Interviewer: What surface does this binder cover?

Designer: A mostly helical patch on a SufE family protein from a Chromatiales bacterium, where aromatic side chains lie among acidic and basic ones. The structures are computer models, and every effect on binding is predicted from them rather than measured.

Interviewer: The target's sequence is: METLERIIETFEFFEDWEDRYRYLEELGERLSAFPEGLKTPEHLVHGCVSQVWVVAEPQPGSQPTVLRFRGDSDTPIIKGILAILLAMYDGRTPDEALALEPDELFQRLGIYEHLSPNRHVGVYAMVEKFRNLARACRRAA

The binder, a nanobody, starts as: DVQLQESGGGLVQAGGSLRLSCAASGSILSMIEVGWWRQAPGKEREFVARILLRKYIKLADSVKGRFTISIDSAENTLALQMNRLKPEDTAVYYCFAYDGSKYWGQGTQVTVSS

Predicted complex (target, then binder):
Amino acid sequence: METLERIIETFEFFEDWEDRYRYLEELGERLSAFPEGLKTPEHLVHGCVSQVWVVAEPQPGSQPTVLRFRGDSDTPIIKGILAILLAMYDGRTPDEALALEPDELFQRLGIYEHLSPNRHVGVYAMVEKFRNLARACRRAA
Amino acid sequence: DVQLQESGGGLVQAGGSLRLSCAASGSILSMIEVGWWRQAPGKEREFVARILLRKYIKLADSVKGRFTISIDSAENTLALQMNRLKPEDTAVYYCFAYDGSKYWGQGTQVTVSS
């Protein structure tokens, strides 16, 4: 799995959005398979034109408790953006996850500049899903 | 650490052809980008051609239609086929690879005479 630092360095190595777009799609293609049984309305990210599913659960045996995030999308570019979010959020405590600022990263990488307004709404909805899952896991602890 | 070694340079008449090859100590197919750059005397190193993610080719405008870049996966080499060479193509040609770190070859001289 590529680290967030390696993803950022590679994005910034490319000056051209077309190359960054292709790298996003590559990141999405490399995501672990997401079980069909988890593609439920409960796991769906509402507010996305694309279908996006995200789940989170405590990693067994972790101290302090850290979260395992998984997700999928039917749209290659959105799946690539999801891969960045997974690199940011996976393996964090709920409090660490809630302190993350993915919007700042997406602005830095030029993602918001080059996505359509409908895609912006979808990305914001994805970020809120990650945050809501972290809040839910924190409350259950 | 990846080592890159170019070969195939030399002296050729204008209108002729050369094929450059770049051998890598690591897998070329694992690279995010592989490509060729060149540097003429007194000039900055300039982009020639690259392959992104094993499949997306870009060529500099000055070489489009004349140069072809390819990977030989069986030999683990990157090739640059240079046709209809012009004196302006005279330069040291460098193999380049990127996997999160940048790797450069030592360069091979291409000289195109009229």
């Amino acid at each position: 799995m590529e680290t967030l630092e390696r993803i950022i360095e590679t994005f910034e190595f490319f000056e051209d959005w077309e190359d960054r777009y292709r790298y996003l799609e590559e990141l999405g293609e490399r995501l672990s398979a997401f079980p069909e049984g988890l593609k439920t309305p409960e796991h769906l990210v509402h507010g996305c034109v694309s279908q996006v599913w995200v789940v989170a659960e405590p990693q067994p045996g972790s101290q302090p408790t850290v979260l395992r995030f998984r997700g999928d999308s039917d749209t290659p570019i959105i799946k690539g953006i999801l891969a960045i979010l997974l690199a940011m959020y996976d393996g964090r405590t709920p409090d660490e996850a809630l302190a993350l600022e993915p919007d700042e990263l997406f602005q830095r990488l030029g993602i918001y500049e080059h996505l359509s307004p409908n895609r912006h709404v979808g990305v914001y909805a994805m970020v809120e899903k990650f945050r809501n899952l972290a809040r839910a896991c924190r409350r259950a602890a | 650490d990846v080592q890159l070694q170019e070969s195939g340079g030399g002296l050729v008449q204008a209108g002729g052809s050369l094929r450059l090859s770049c051998a890598a100590s690591g897998s070329i197919l694992s690279m995010i980008e592989v490509g060729w750059w060149r540097q003429a005397p007194g000039k900055e190193r300039e982009f020639v051609a690259r392959i992104l993610l094993r499949k997306y080719i870009k060529l500099a405008d000055s070489v489009k239609g004349r140069f072809t870049i390819s990977i030989d996966s069986a030999e683990n080499t990157l090739a640059l086929q240079m046709n209809r060479l012009k004196p302006e193509d005279t330069a040291v040609y460098y193999c380049f690879a990127y996997d999160g770190s940048k790797y450069w070859g030592q360069g091979t001289q291409v000289t195109v005479s009229s």

Numbering is sequential along each chain, with no antibody scheme. What's the binding outcome of L52R and K55R, in CDR2?

Designer: A predicted improvement, so this becomes the parent sequence for further substitutions. Binder Leu52 rests against target Phe14, Asp19 and Arg22. Arginine gives up Arg22, keeps the other contacts and forms salt bridges to target Glu15 and Asp19. Its long stem and positive tip seem suited to a ring bordered by acids. Binder Arg55 only grazes target Glu29, though the paired substitutions can't be credited separately.

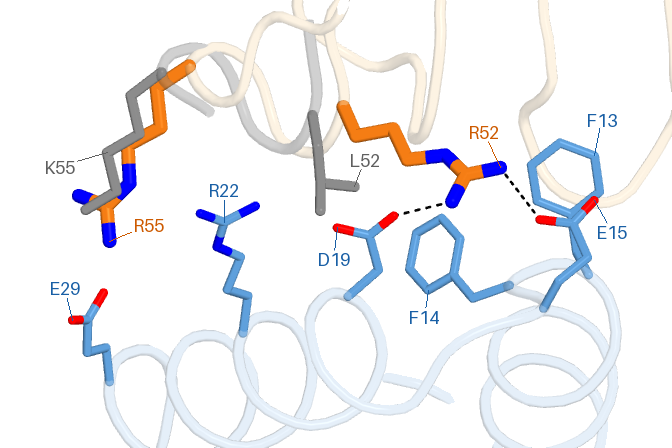
L52R and K55R with target Phe14, Glu15, Asp19 and Glu29, showing old side chains in gray, new ones in orange and target residues in blue. These views use one predicted model apiece and draw its polar contacts as dashes; the text follows the consensus of the predictions, so the two can differ.

Interviewer: Is the variant with Y98F and D99W, in CDR3, a stronger binder than the parent sequence?

Designer: Yes, it's predicted to be stronger, and both substitutions carry forward. Binder Tyr98 touches target Phe13, while phenylalanine, lacking the hydroxyl, also meets Glu9 and Thr10. At binder position 99, a backbone hydrogen bond to target Arg6 gives way to tryptophan lying against that arginine. Broader packing may explain the gain.

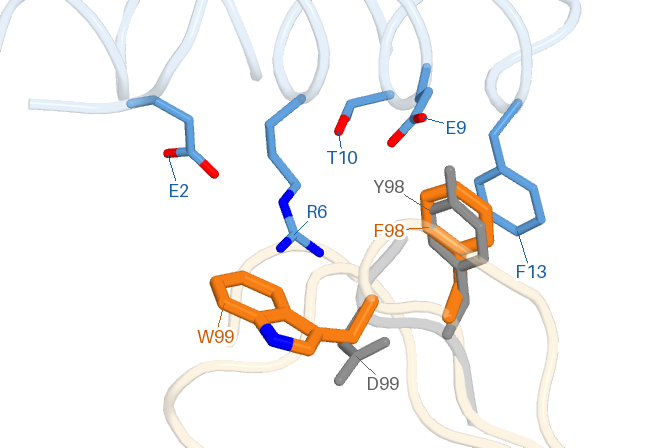
Y98F and D99W with target Arg6, Glu9, Thr10 and Phe13.

Interviewer: What is the expected outcome of L53V with F96R?

Designer: Probably much diminished binding. Binder Leu53 lies against target Phe14, Arg22 and Tyr23; valine keeps Phe14 but trades the others for Glu26. In CDR3, Arg96 hardly reaches target Phe13, which the phenylalanine ring covers. A new salt bridge from binder Arg55 to target Glu26 apparently can't compensate.

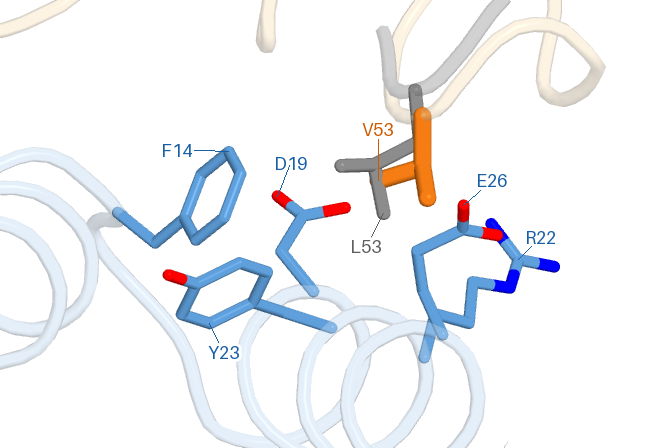
L53V with target Phe14, Arg22, Tyr23 and Glu26.

Interviewer: What do R52G and R55E do to binding?

Designer: They weaken it sharply in the prediction. No reliable bound arrangement emerges, so I can only infer a cost from removing binder Arg52's bridge to target Asp19 and adding negative charge near an acidic surface.

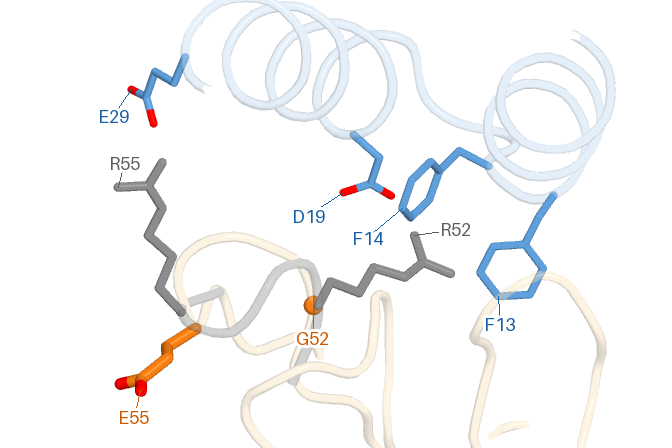
R52G and R55E with target Phe14, Asp19 and Glu29.

Interviewer: What's the outcome of L53I with R55Y?

Designer: A reduction in predicted binding. Binder Ile53 keeps leucine's partners and adds target Glu26, while neither residue at binder position 55 makes a lasting contact. The contacts don't explain this loss.

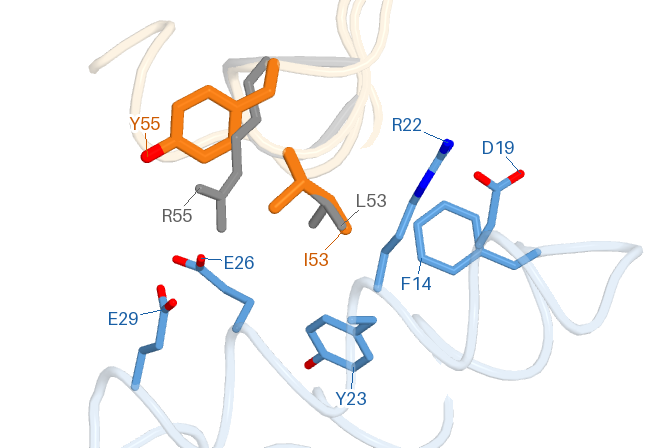
L53I and R55Y with target Phe14, Arg22, Tyr23 and Glu26.

Interviewer: Does the design with R52A and Y56S bind more strongly than the parent sequence?

Designer: No, it's modelled as weaker. Binder Ala52 still touches target Phe14 but can't pair with Asp19. Binder Ser56 replaces a ring against target Arg22 with a small, hydrogen-bonding side chain. Binder Lys58 gains salt bridges to target Asp16 and Asp19, seemingly too little to offset the trimming.

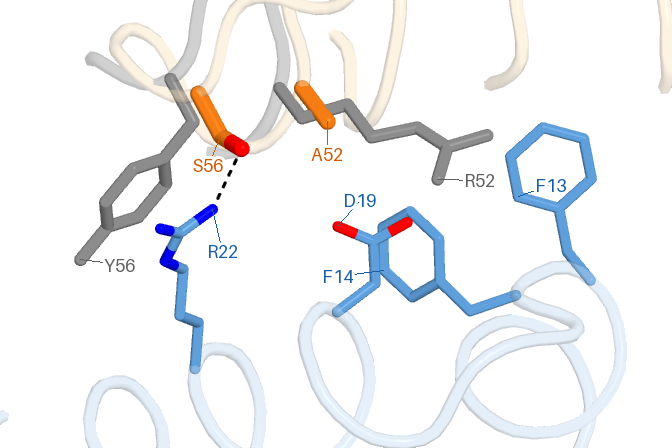
R52A and Y56S with target Phe14, Asp19 and Arg22.

Interviewer: What should we expect from L53V with Y56M?

Designer: Probably far weaker binding. Binder Val53 again loses target Arg22 and Tyr23 while picking up Glu26. Binder Met56 still meets target Arg22, but lacks a flat ring to lay against its charged group. Either change could be costly.

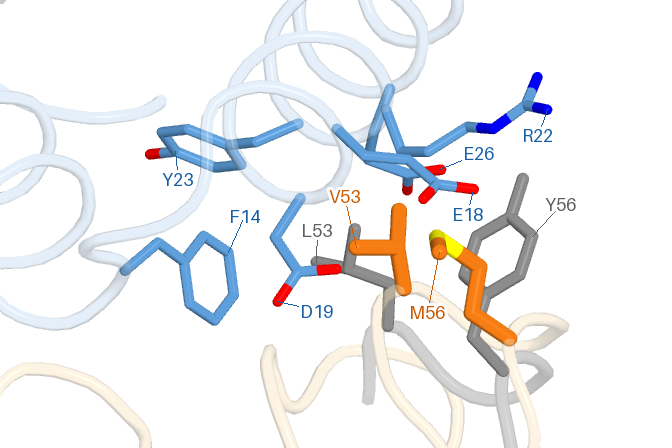
L53V and Y56M with target Phe14, Arg22, Tyr23 and Glu26.

Interviewer: How do R54H in CDR2 and K102M in CDR3 affect binding?

Designer: They're predicted to weaken it. Binder Arg54 forms a salt bridge with target Glu26, close to the like-charged Arg30. Histidine avoids that repulsion but offers only a hydrogen bond, perhaps a poor trade. Binder Met102 touches target Phe13 as lysine does, while binder Phe98 loses target Thr10.

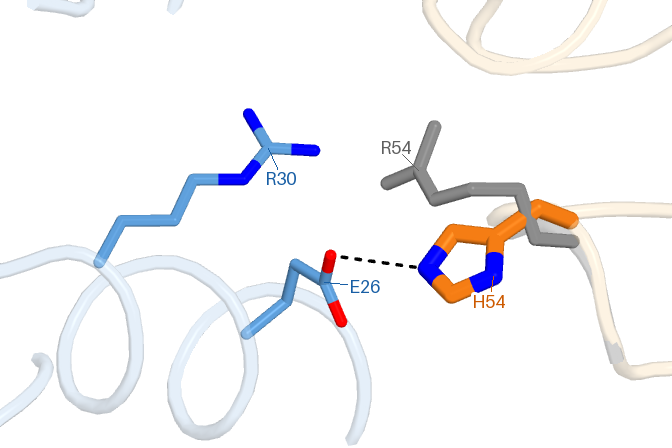
R54H with target Glu26 and Arg30.

Interviewer: What's the binding outcome of E33L, in CDR1, with W99D?

Designer: A large predicted reduction. In the parent sequence, Glu33 sits against target Phe13 and Trp99 against target Arg6. The variant can't be placed with confidence, so its contacts can't tell us which substitution matters.

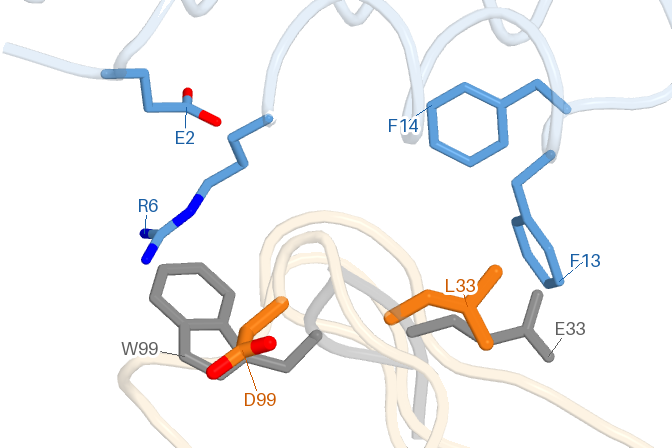
E33L and W99D with target Arg6, Phe13 and Phe14.

Interviewer: Is the design with L53V, R55H and F96Y a stronger binder?

Designer: No, it's predicted to be far weaker, and its position on the target is uncertain. Shortening binder Leu53 and adding a hydroxyl to binder Phe96 might disturb packing around the target's aromatic rings.

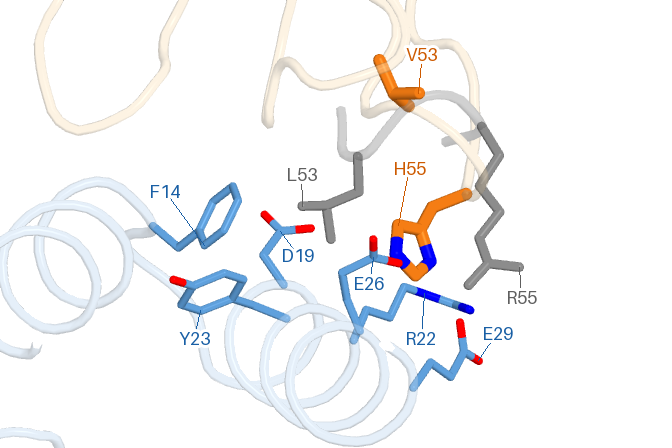
L53V and R55H with target Phe14, Arg22, Tyr23 and Glu29.

Interviewer: What is the expected outcome of R50L and R52W, in CDR2?

Designer: Probably greatly diminished binding. Both binder arginines pair with target Asp19, and neither hydrophobic replacement can. Losing that charge pairing is a plausible cause, though there's no trustworthy complex to inspect.

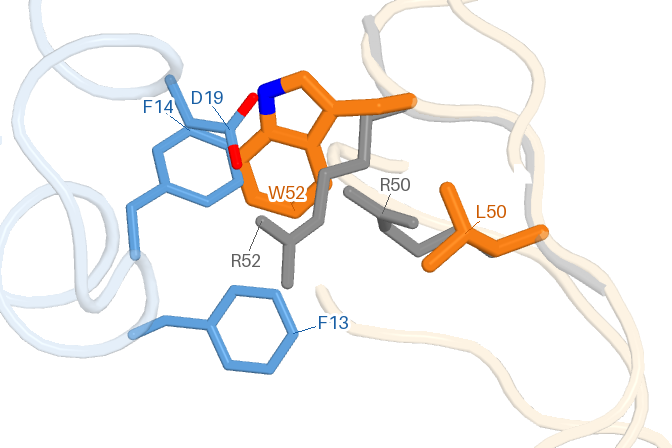
R50L and R52W, laid onto the parent sequence's pose, with target Phe13, Phe14 and Asp19.

Interviewer: What do I32H, L53G and R55P do to binding?

Designer: They weaken computed binding severely. In CDR1, His32 keeps target Thr10, meets Tyr23 and hydrogen-bonds to Glu2, but loses isoleucine's contact with Phe14. Binder Gly53 gives up leucine's packing and merely brushes target Glu26, whose bridge to binder Arg54 disappears. Binder Pro55 has no stable partner; together with the glycine, it may reshape the loop.

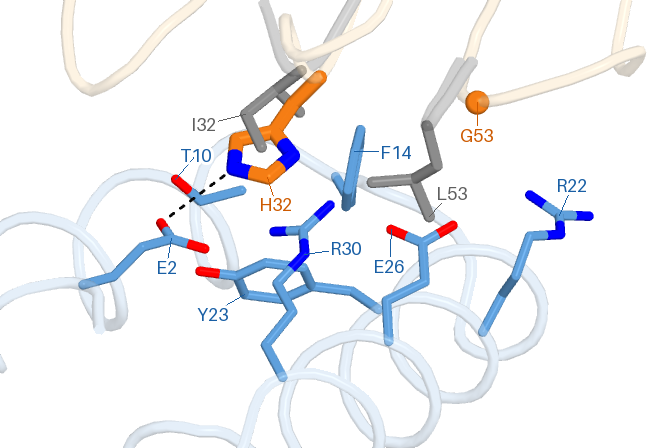
I32H and L53G with target Glu2, Thr10, Phe14, Tyr23 and Glu26.

Interviewer: What's the outcome of R52P, Y56H and F96E?

Designer: A steep drop in predicted binding, with no dependable placement. Proline removes the charge that pairs with target Asp19, histidine shrinks the ring beside target Arg22, and glutamate puts an acid where a ring meets target Phe13. Any of these could contribute.

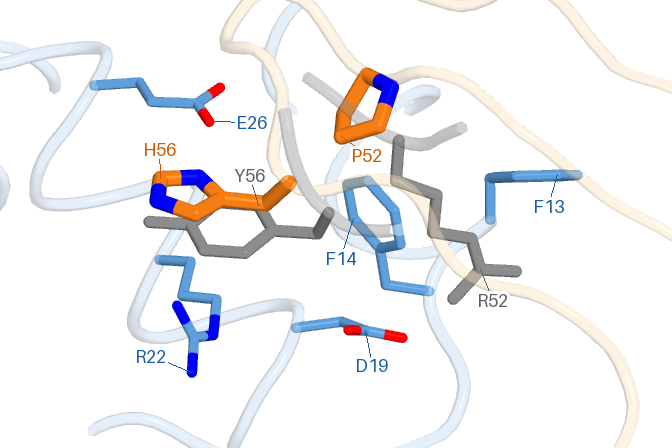
R52P and Y56H with target Phe14, Asp19 and Arg22.

Interviewer: Is the CDR3 variant with W99D, G100Q and S101G stronger than the parent sequence?

Designer: Yes, stronger in the prediction, and it becomes the parent sequence. Binder Asp99 replaces tryptophan's packing against target Arg6 with a salt bridge. Where binder Gly100 only skims target Arg6 and Glu9, glutamine rests against both and hydrogen-bonds to Glu9. Binder position 101 still lacks a lasting contact, though glycine may help the loop adjust. Binder Ser30 and Ile32 also engage target Arg6, while binder Phe98 loses target Thr10. W99D appeared with E33L too, so that earlier loss may reflect E33L, or aspartate's dependence on these new neighbours.

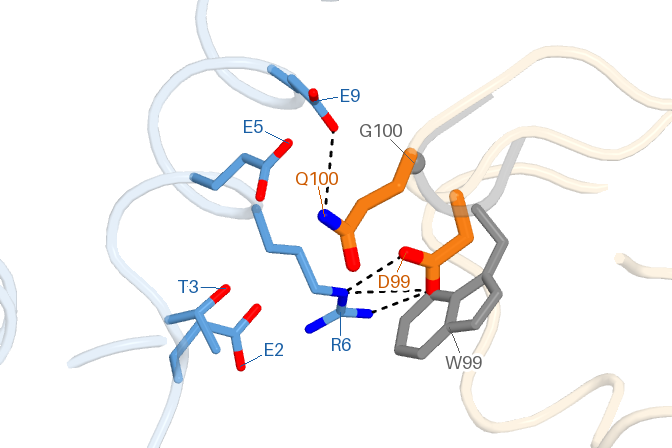
W99D and G100Q with target Glu5, Arg6 and Glu9.

Interviewer: What do you expect from I32A, Y56I and F98Y?

Designer: Probably diminished binding. Binder Ala32 keeps target Phe14 but no longer reaches Arg6 or Thr10, and binder Ile56 meets target Arg22 without a ring. Binder Tyr98 stays on target Phe13 and hydrogen-bonds to the backbone of target Glu9, but it and binder Gln100 stop packing against that glutamate. The lost packing may outweigh the new bond.

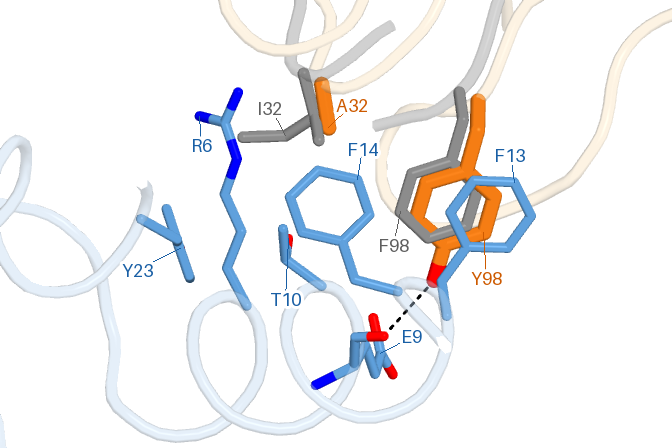
I32A and F98Y with target Arg6, Glu9, Thr10, Phe13 and Phe14.

Interviewer: What do Y56L and F96G do to binding?

Designer: They're predicted to weaken it. Binder Leu56 still touches target Arg22, but binder Gly96 has no side chain to cover target Phe13, and binder Lys102 loses that ring too. Uncovering it is a plausible cost, as is replacing the tyrosine.

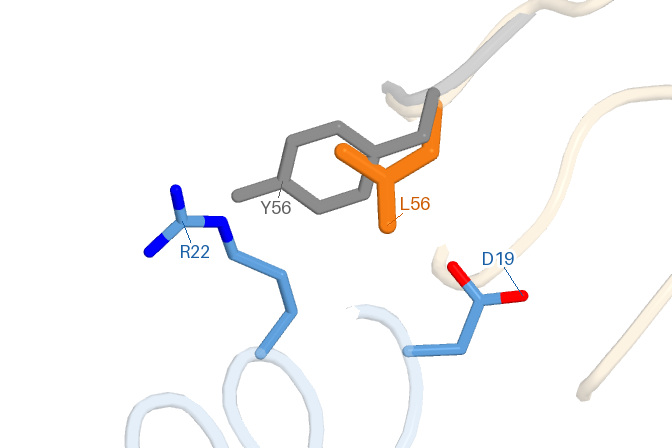
Y56L with target Asp19 and Arg22.

Interviewer: Which design comes out best overall?

Designer: The one carrying L52R, K55R, Y98F, G100Q and S101G, with position 99 back to its original aspartate. Its interface is modelled confidently, and it's predicted to bind far better than the start.

Its sequence is: DVQLQESGGGLVQAGGSLRLSCAASGSILSMIEVGWWRQAPGKEREFVARIRLRRYIKLADSVKGRFTISIDSAENTLALQMNRLKPEDTAVYYCFAFDQGKYWGQGTQVTVSS

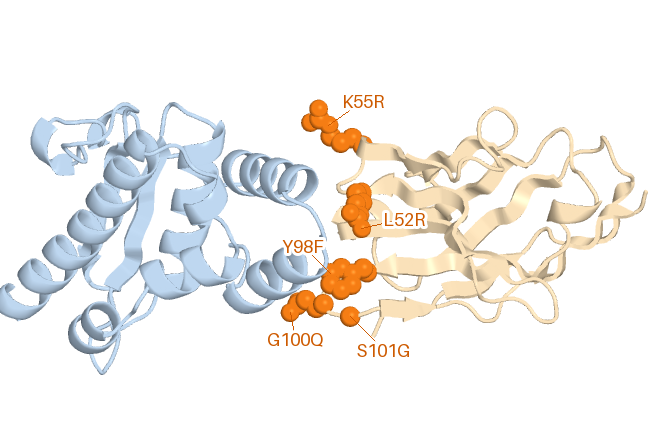
The final complex, with the target pale blue, the binder pale orange and side chains that differ from the start as orange spheres.

Interviewer: So what does this target want from a binder?

Designer: The predictions favor covering its aromatic rings and pairing the charges around them, although grouped substitutions make each preference an inference. Target Phe13 is covered by binder Phe96 and Phe98, supported by Glu33 and Lys102. Target Phe14 suits hydrophobic side chains at binder positions 32 and 53, specifically isoleucine and leucine, with the leucine also reaching target Arg22 and Tyr23.

Around that core, they favor binder Arg50 and Arg52 for target Asp19, binder Arg54 for target Glu26, and binder Tyr56 against target Arg22. In CDR3, acidic Asp99 and polar Gln100, followed by glycine, suit target Arg6 and Glu9.

They disfavor stripping positive charge from CDR2, putting glycine or proline into that loop, shrinking binder Ile32 or replacing binder Phe96. Even conservative swaps deserve caution, since every design with valine or isoleucine in place of binder Leu53 is predicted to bind less well.